# Reading a nanobody interface with YqeC

The target is a sequence from the bacterial 6-phosphogluconate dehydrogenase YqeC: MQLGMIGLGRMGANMVRRLIKQGHRSVVFDSSSKAVEELVREKAEGSTSLEDLVAKLEKPRAVWLMVPAAEQKDRSVAAHAG

The starting binder is a 125-residue nanobody: QVQLVESGGGLVQAGGSLRLSCAASGRTSGISVMGWFRQAPGKEREFVAAIILSIDGTYYADSVKGRFTISRDNAKNTVYLQMNSLKPEDTAVYYCAALYGGYGMILAPSDYNYWGQGTQVTVSS

Folding the sequences together gives this model.
Amino acid sequence: MQLGMIGLGRMGANMVRRLIKQGHRSVVFDSSSKAVEELVREKAEGSTSLEDLVAKLEKPRAVWLMVPAAEQKDRSVAAHAG
Amino acid sequence: QVQLVESGGGLVQAGGSLRLSCAASGRTSGISVMGWFRQAPGKEREFVAAIILSIDGTYYADSVKGRFTISRDNAKNTVYLQMNSLKPEDTAVYYCAALYGGYGMILAPSDYNYWGQGTQVTVSS
């Protein structure tokens, strides 16, 4: 299984790590290049943009978003993690 | 609540262009993705295009890439779908949808929380 992941905060990054440990592949993107590079060191496939991420995905494509909602960044708690 | 109102649909000849608009109102600060889907008679609703608001990232279904452009008004929570080089197979009801919260599968209609009522696009040969 190959999954595109947009958003590499704690929850997104941990999901990617779990997928890789289970033998799945993930193409990853975040606005922080450092976050992308960290997961590439852990065997994710990096991307530089959403367009680059999509180009690296095999069909059928699955793209998961995991970013904080704008109104929730101030609280630092994942109220919508449920 | 979030309310979505589409406009701009109509009848157009093949090869022509239309521009759809989707205005979002209500609790819009929680919207993460604005998307366009379409449904032709007897078919399932299918993904057309999306814009991820936090990064202005765009994504298109293969069937419309290069012909359709999604964009947004930098002043408001309004998105547009510019549809060029229209074909009869683009005939459908076009729906605007909003993915609320911070997570979801952006290509899956079931992960979008709010939907407009749709606007008809008819492309004649």

The site centers on a target strand, A62 to M66, and its flanking loops. The binder's CDR3 runs alongside, with G102, G104 and I106 forming backbone hydrogen bonds to target V67, L65 and V63, respectively. CDR2 covers a hydrophobic patch that includes target I6, F29 and V54, while framework residue D62 forms salt bridges with target K59 and R61.

Numbering runs sequentially along each chain, not by an antibody scheme, and all substitutions are in the binder. Every structure here, like every gain, loss or tie, is computed rather than measured.

## Along the CDR3 strand

Q: What happens to affinity when I52V+Y103Q+D111G is introduced?

A: Predicted affinity rises, and this candidate becomes the best design so far. In CDR3, Q103 lies against target W64 and M66 as tyrosine did, while G111 gives up a faint contact with W64. In CDR2, the shorter V52 only grazes target L50 and L65, where isoleucine rested on I6 and L65. Binder L107 also gains target V63. This result alone cannot credit any one substitution.

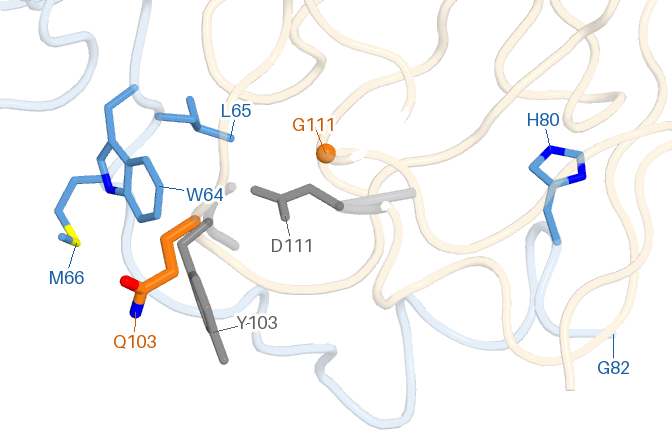
Y103Q and D111G near target W64, L65 and M66, with old side chains gray, new ones orange and target residues blue. The close-ups each come from a single predicted structure, whose polar contacts are dashed; the text counts only contacts that most of the models share.

Q: Which binds more strongly, G104L or the best design so far?

A: The best design so far, by a wide predicted margin. Binder G104 pairs its backbone with target L65, and with leucine there, no reliable binding arrangement emerges. The closely paired strands probably leave little room for a side chain.

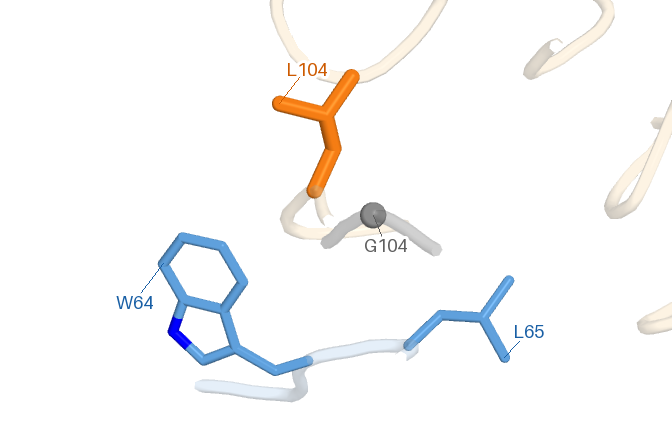
G104L beside target W64 and L65.

Q: Does L107V impair binding?

A: Yes, modelled binding is impaired. Leucine at this CDR3 position nestles against target R61 and V63, whereas valine hardly reaches them. Both are hydrophobic, so the lost length is the likely cause.

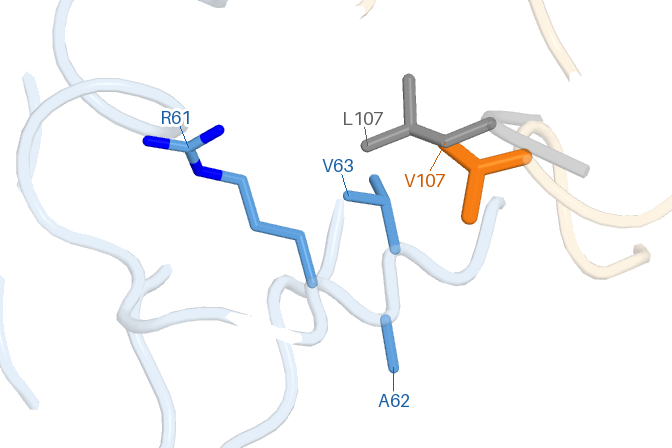
L107V beside target R61, A62 and V63.

Q: What's the binding verdict on Q103Y?

A: Unfavorable: weaker binding is predicted. Glutamine contacts target W64 and M66, but the restored tyrosine keeps only M66. This reversal isolates one of the first candidate's substitutions and suggests that glutamine fits better beside the tryptophan.

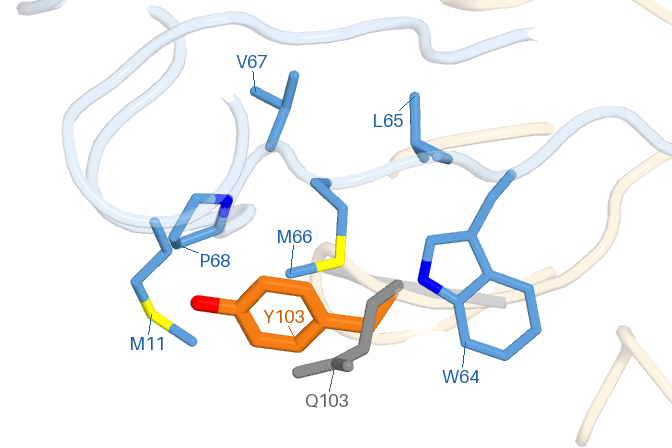
Q103Y among target M11, W64 and M66.

Q: How does affinity respond to S54K+G104R+L107K?

A: Computed affinity falls sharply. Before the change, binder S54 brushes target V67, G104 bonds to target L65, and L107 covers target R61 and V63. Afterward, the binder cannot be placed with confidence. Arginine may crowd the strand pairing and K107 may repel target R61, but their effects are not separable.

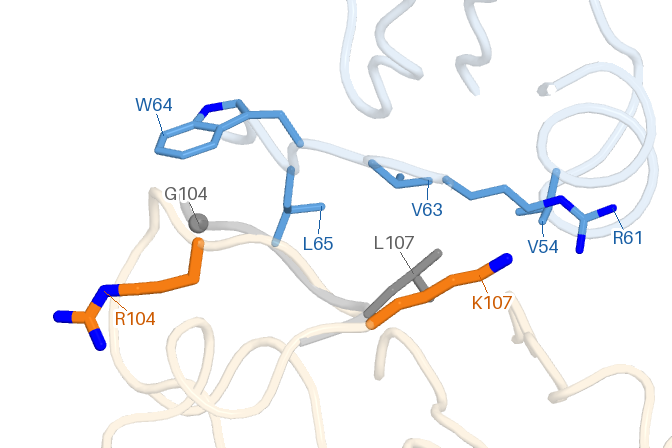
G104R and L107K, laid onto the earlier design's pose, near target R61, V63 and L65.

Q: How does G26S+G102W rank against the best design so far?

A: They look equivalent in predicted binding, and neither substitution is kept. Position 26 in CDR1 stays clear of the target. W102 retains the backbone bond to target V67 and adds packing against M11, M66, V67 and Q72. The binder shifts, with V52 settling on target L65 and Q103 hydrogen bonding to target W64. The contacts do not explain why these additions bring no gain.

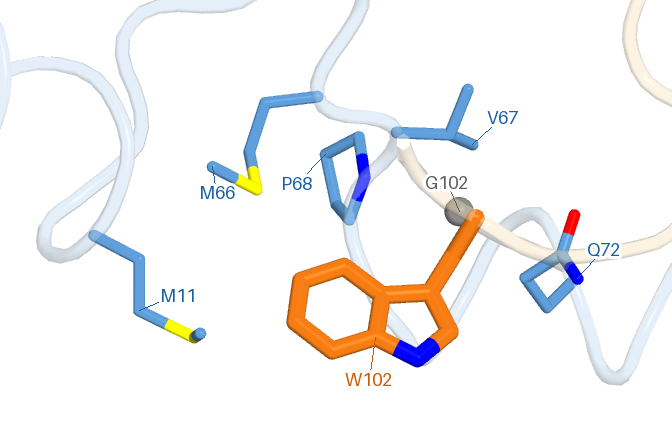
G102W among target M11, M66, V67 and Q72.

## The hydrophobic patch and its rim

Q: Does I55T+Y59R weaken binding?

A: Yes, severely in the prediction, which yields no dependable complex. In CDR2, I55 had rested on target F29, while Y59 had covered target L50 and V54 and hydrogen bonded to R61. Threonine offers less hydrophobic surface, and arginine brings positive charge near target R61. Either could be responsible.

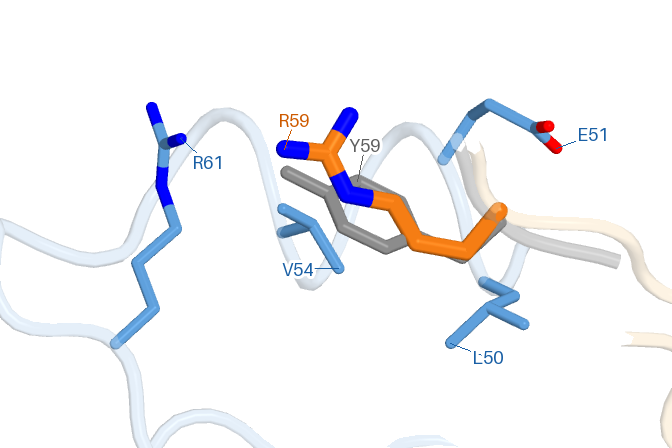
Y59R near target L50, E51, V54 and R61.

Q: What's the verdict on I106Y?

A: Strongly unfavorable: much weaker binding is expected. Binder I106 bonds to the backbone of target V63 while tucking its side chain against L50 and V63. With tyrosine the binding geometry is uncertain, plausibly because a long ring with a polar tip suits this aliphatic spot poorly.

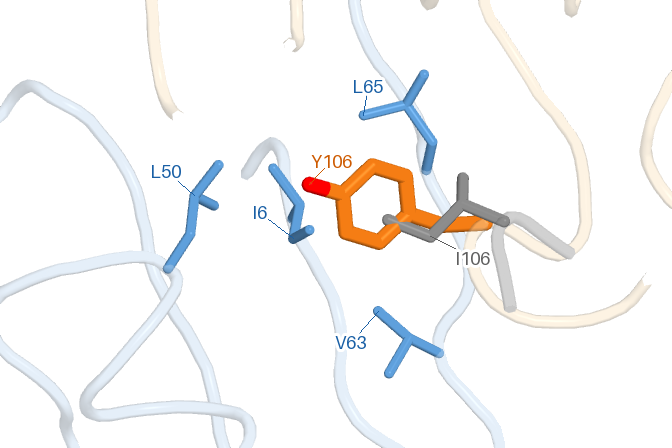
I106Y among target I6, L50, V63 and L65.

Q: What happens to affinity with L107W?

A: Predicted affinity drops steeply. Leucine's fit against target R61 and V63 gives way to no trustworthy arrangement. Since valine seems too short and tryptophan too bulky, this position appears to select for size and shape.

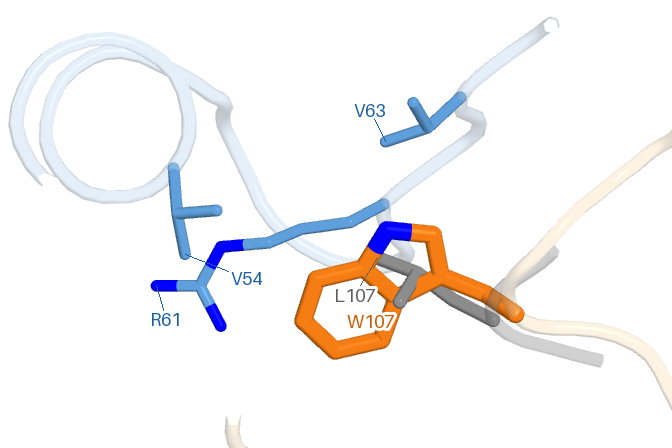
L107W near target V54, R61 and V63.

## Across the binder's loops

Q: Which binds more strongly, L53R+G102K or the best design so far?

A: The candidate is predicted to be stronger, and both substitutions carry forward. K102 keeps the backbone bond to target V67, and its long side chain reaches target Q72. Position 53 in CDR2 makes no lasting contact before or after, yet neighboring V52 gains target L65, and I55 gains target I6 and L50. The benefit could come from the lysine, an indirect adjustment of CDR2, or both.

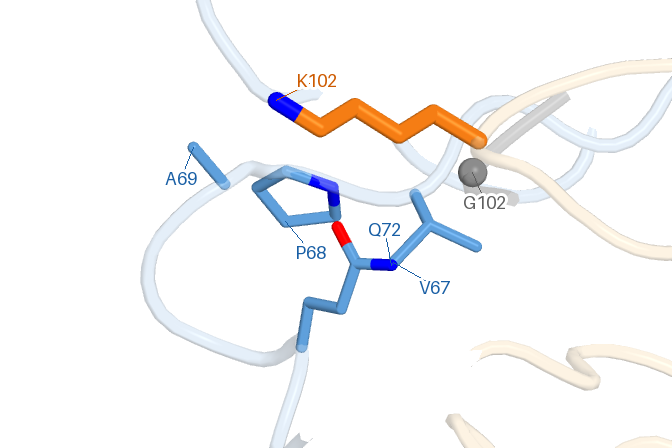
G102K beside target V67, P68, A69 and Q72.

Q: Does Q103Y+S110G impair binding?

A: Yes, computed binding suffers. Binder position 110 has no stable target contact in either form. Y103 still lies against target W64 and M66 but lacks glutamine's hydrogen bond to W64, making it the likelier cause.

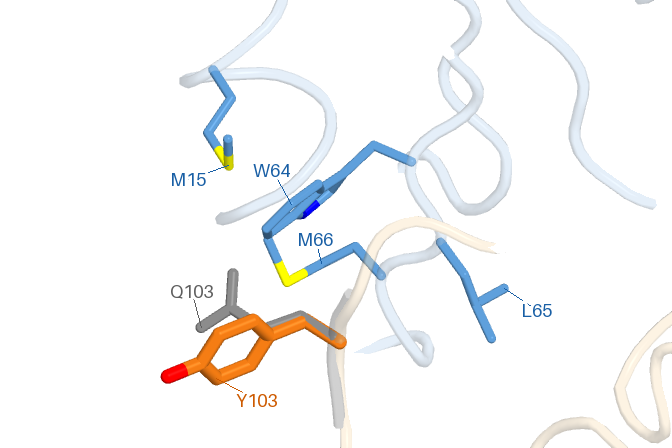
Q103Y near target M15, W64 and M66.

Q: What's the binding verdict on Y59W+G104W?

A: Unfavorable: far weaker predicted binding, with no credible placement of the binder. Y59 had leaned on target L50 and V54, and G104 had paired with target L65. Both positions now carry the largest side chain. Crowding at 104 would match earlier results, so the effect of W59 remains unknown.

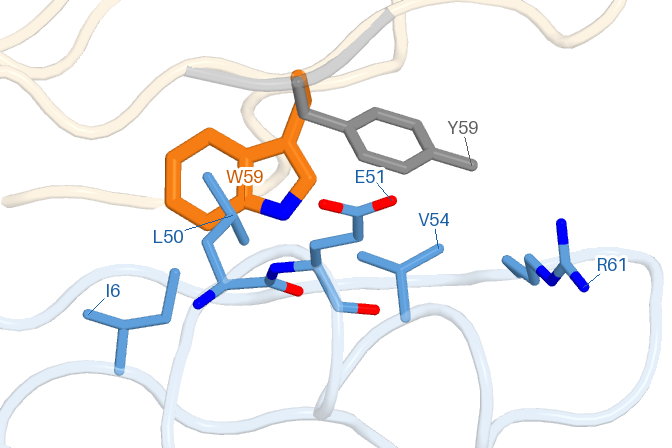
Y59W, laid onto the earlier design's pose, near target L50, V54 and R61.

Q: What does S54P do to affinity?

A: Modelled affinity falls. Serine only skims target L65, and proline makes no persistent contact. The binder shifts, however, and neighboring I55 loses target I6, F29 and L50, even as D62 and L107 pick up target R61. Proline's rigid backbone may bend CDR2 away from the hydrophobic patch.

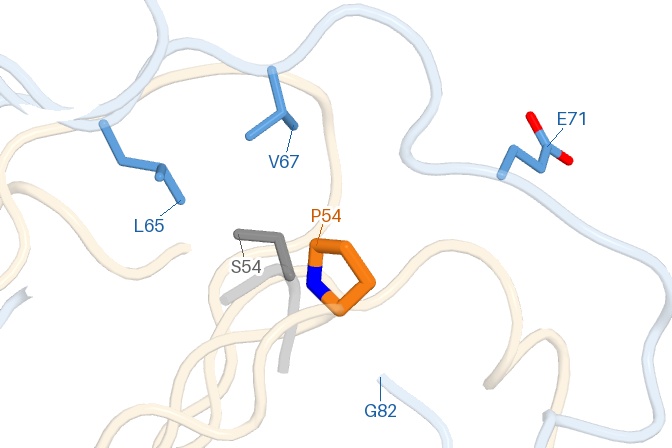
S54P with target L65, V67 and E71.

Q: How does S29G rank against the best design so far?

A: Neither is predicted to be stronger, and serine stays. This CDR1 residue hydrogen bonds to target E71 in the starting design, but by now neither serine nor glycine holds a contact, so there is probably little to lose.

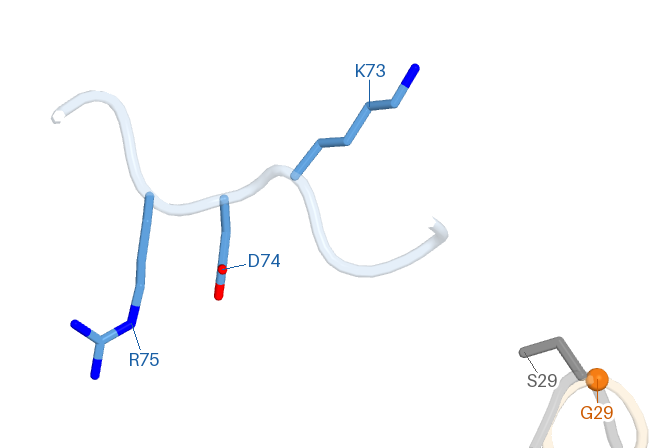
S29G with target K73, D74 and R75.

Q: Does T58V+G104L hurt binding?

A: Yes, predicted binding is greatly reduced. Binder T58 lightly touches target L50 and G104 bonds to target L65, but the candidate's geometry is too uncertain to assign new contacts. G104L alone causes a similar loss, and valine at 58 does not rescue it.

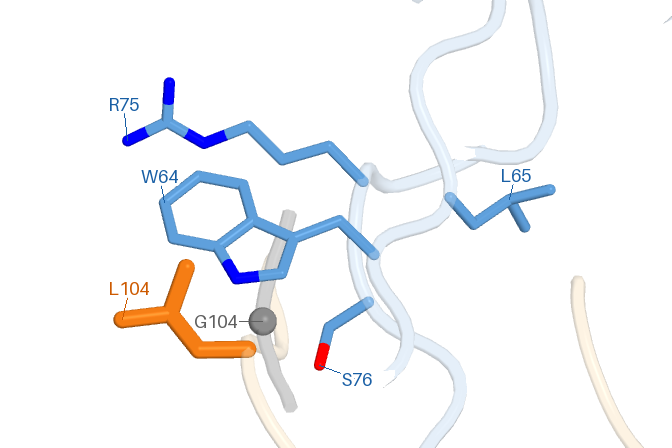
G104L with target W64, L65, R75 and S76.

Q: What's the verdict on Q103Y alone, now that the binder carries R53 and K102?

A: Unfavorable again: computed binding weakens. Tyrosine keeps the packing against target W64 and M66 but forfeits the hydrogen bond to W64. New contacts from binder D62 and L107 to target R61 do not compensate. The slimmer, flexible amide seems the better partner for the tryptophan.

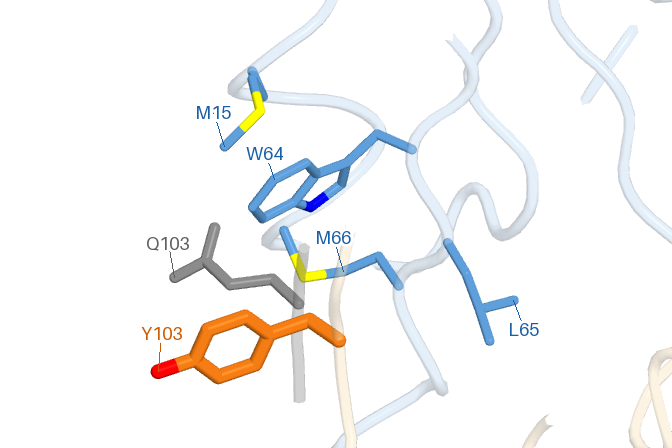
Q103Y beside target W64, L65 and M66.

## The target's flanking loop and helix

Q: What happens to affinity with Y100F+K102E+M105N?

A: Predicted affinity falls a long way. Binder position 100 stays off the target. E102 keeps the backbone bond to target V67 and trades Q72 for packing along V67, P68 and A69, plus a hydrogen bond to the A69 backbone. N105 retains target W64 and bonds to the V63 backbone, but loses methionine's contacts with target L3 and A62. Binder V52 also leaves target L65. A short polar residue in methionine's hydrophobic seat is a plausible cost, though it is not tested alone.

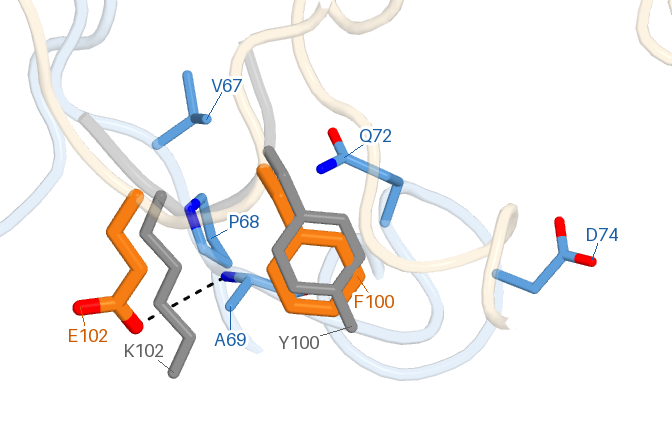
K102E and Y100F near target V67, P68, A69 and Q72.

Q: Which binds more strongly, S54K+K102E or the best design so far?

A: The best design so far has the stronger predicted binding. K54 swaps a glancing contact with target L65 for one with V67. E102 again leaves target Q72 for V67, P68 and A69. Binder V52 loses target L65, while D62 gains a salt bridge to target R61. Both glutamate candidates fare worse, hinting that it suits position 102 less well than lysine, but neither isolates it.

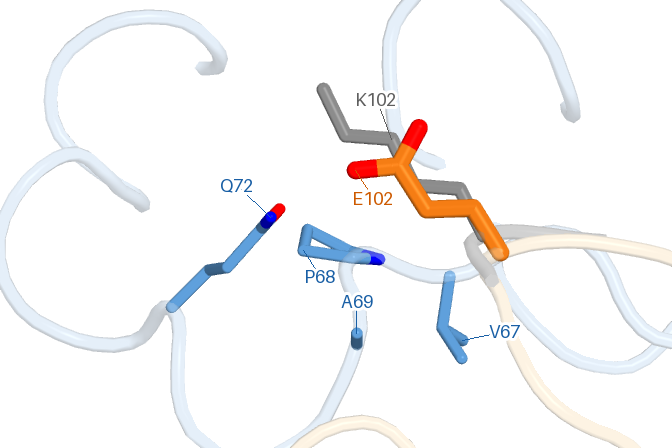
K102E beside target V67, P68, A69 and Q72.

Q: Does Y59S impair binding?

A: No, it greatly improves predicted binding and is kept. Tyrosine spans L50 and V54 on the target helix, whereas serine touches only L50. Meanwhile, binder D62 forms a salt bridge with target R61, and L107 closes against the same arginine. Removing the ring may let this edge seat more comfortably. Those R61 contacts also appear in losing candidates, so they cannot fully explain the gain.

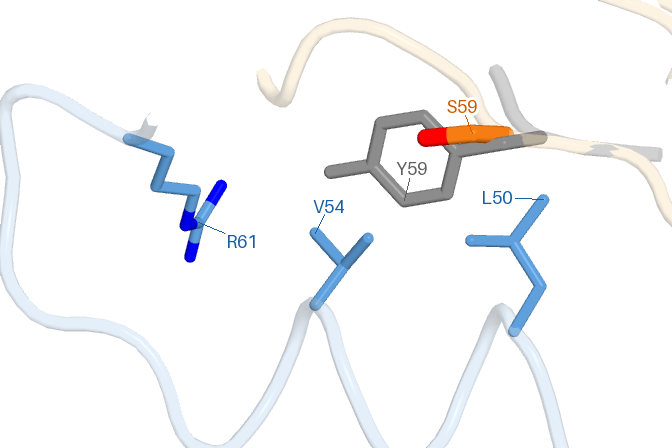
Y59S beside target L50, V54 and R61.

## The whole interface

The best design overall carries I52V+L53R+Y59S+G102K+Y103Q+D111G. It has a confidently modelled interface and is predicted to bind far better than the start.

Its sequence is: QVQLVESGGGLVQAGGSLRLSCAASGRTSGISVMGWFRQAPGKEREFVAAIVRSIDGTSYADSVKGRFTISRDNAKNTVYLQMNSLKPEDTAVYYCAALYGKQGMILAPSGYNYWGQGTQVTVSS

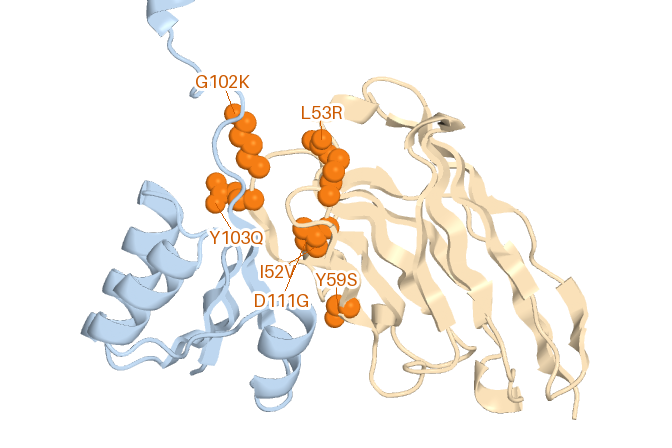
The final complex, with the target pale blue, the binder pale orange and side chains that differ from the start as orange spheres.

The predictions favor a binder whose CDR3 pairs its backbone with target V63, L65 and V67 through positions 106, 104 and 102. Glycine is preferred at 104, where every candidate with a bulky replacement fares far worse. Position 102 is more tolerant, accepting tryptophan and doing best as lysine in company with R53. At 103, glutamine consistently beats tyrosine beside target W64.

Around that pairing, the predictions favor medium-sized hydrophobic side chains: I106 against target L50 and V63, and L107 against target R61 and V63. Binder M105, against target L3, A62 and W64, and I55, against target I6, F29 and L50, appear to belong with them, although both are changed only in combinations. At the rim, the preference is for a small serine at binder position 59, with the acidic D62 facing target K59 and R61.

The choices to avoid, on these predictions, are bulk at binder position 104, large aromatic rings at 106 or 107, a shortened side chain at 107, proline at 54 and, less certainly, polar residues at 55 or 105 and glutamate at 102.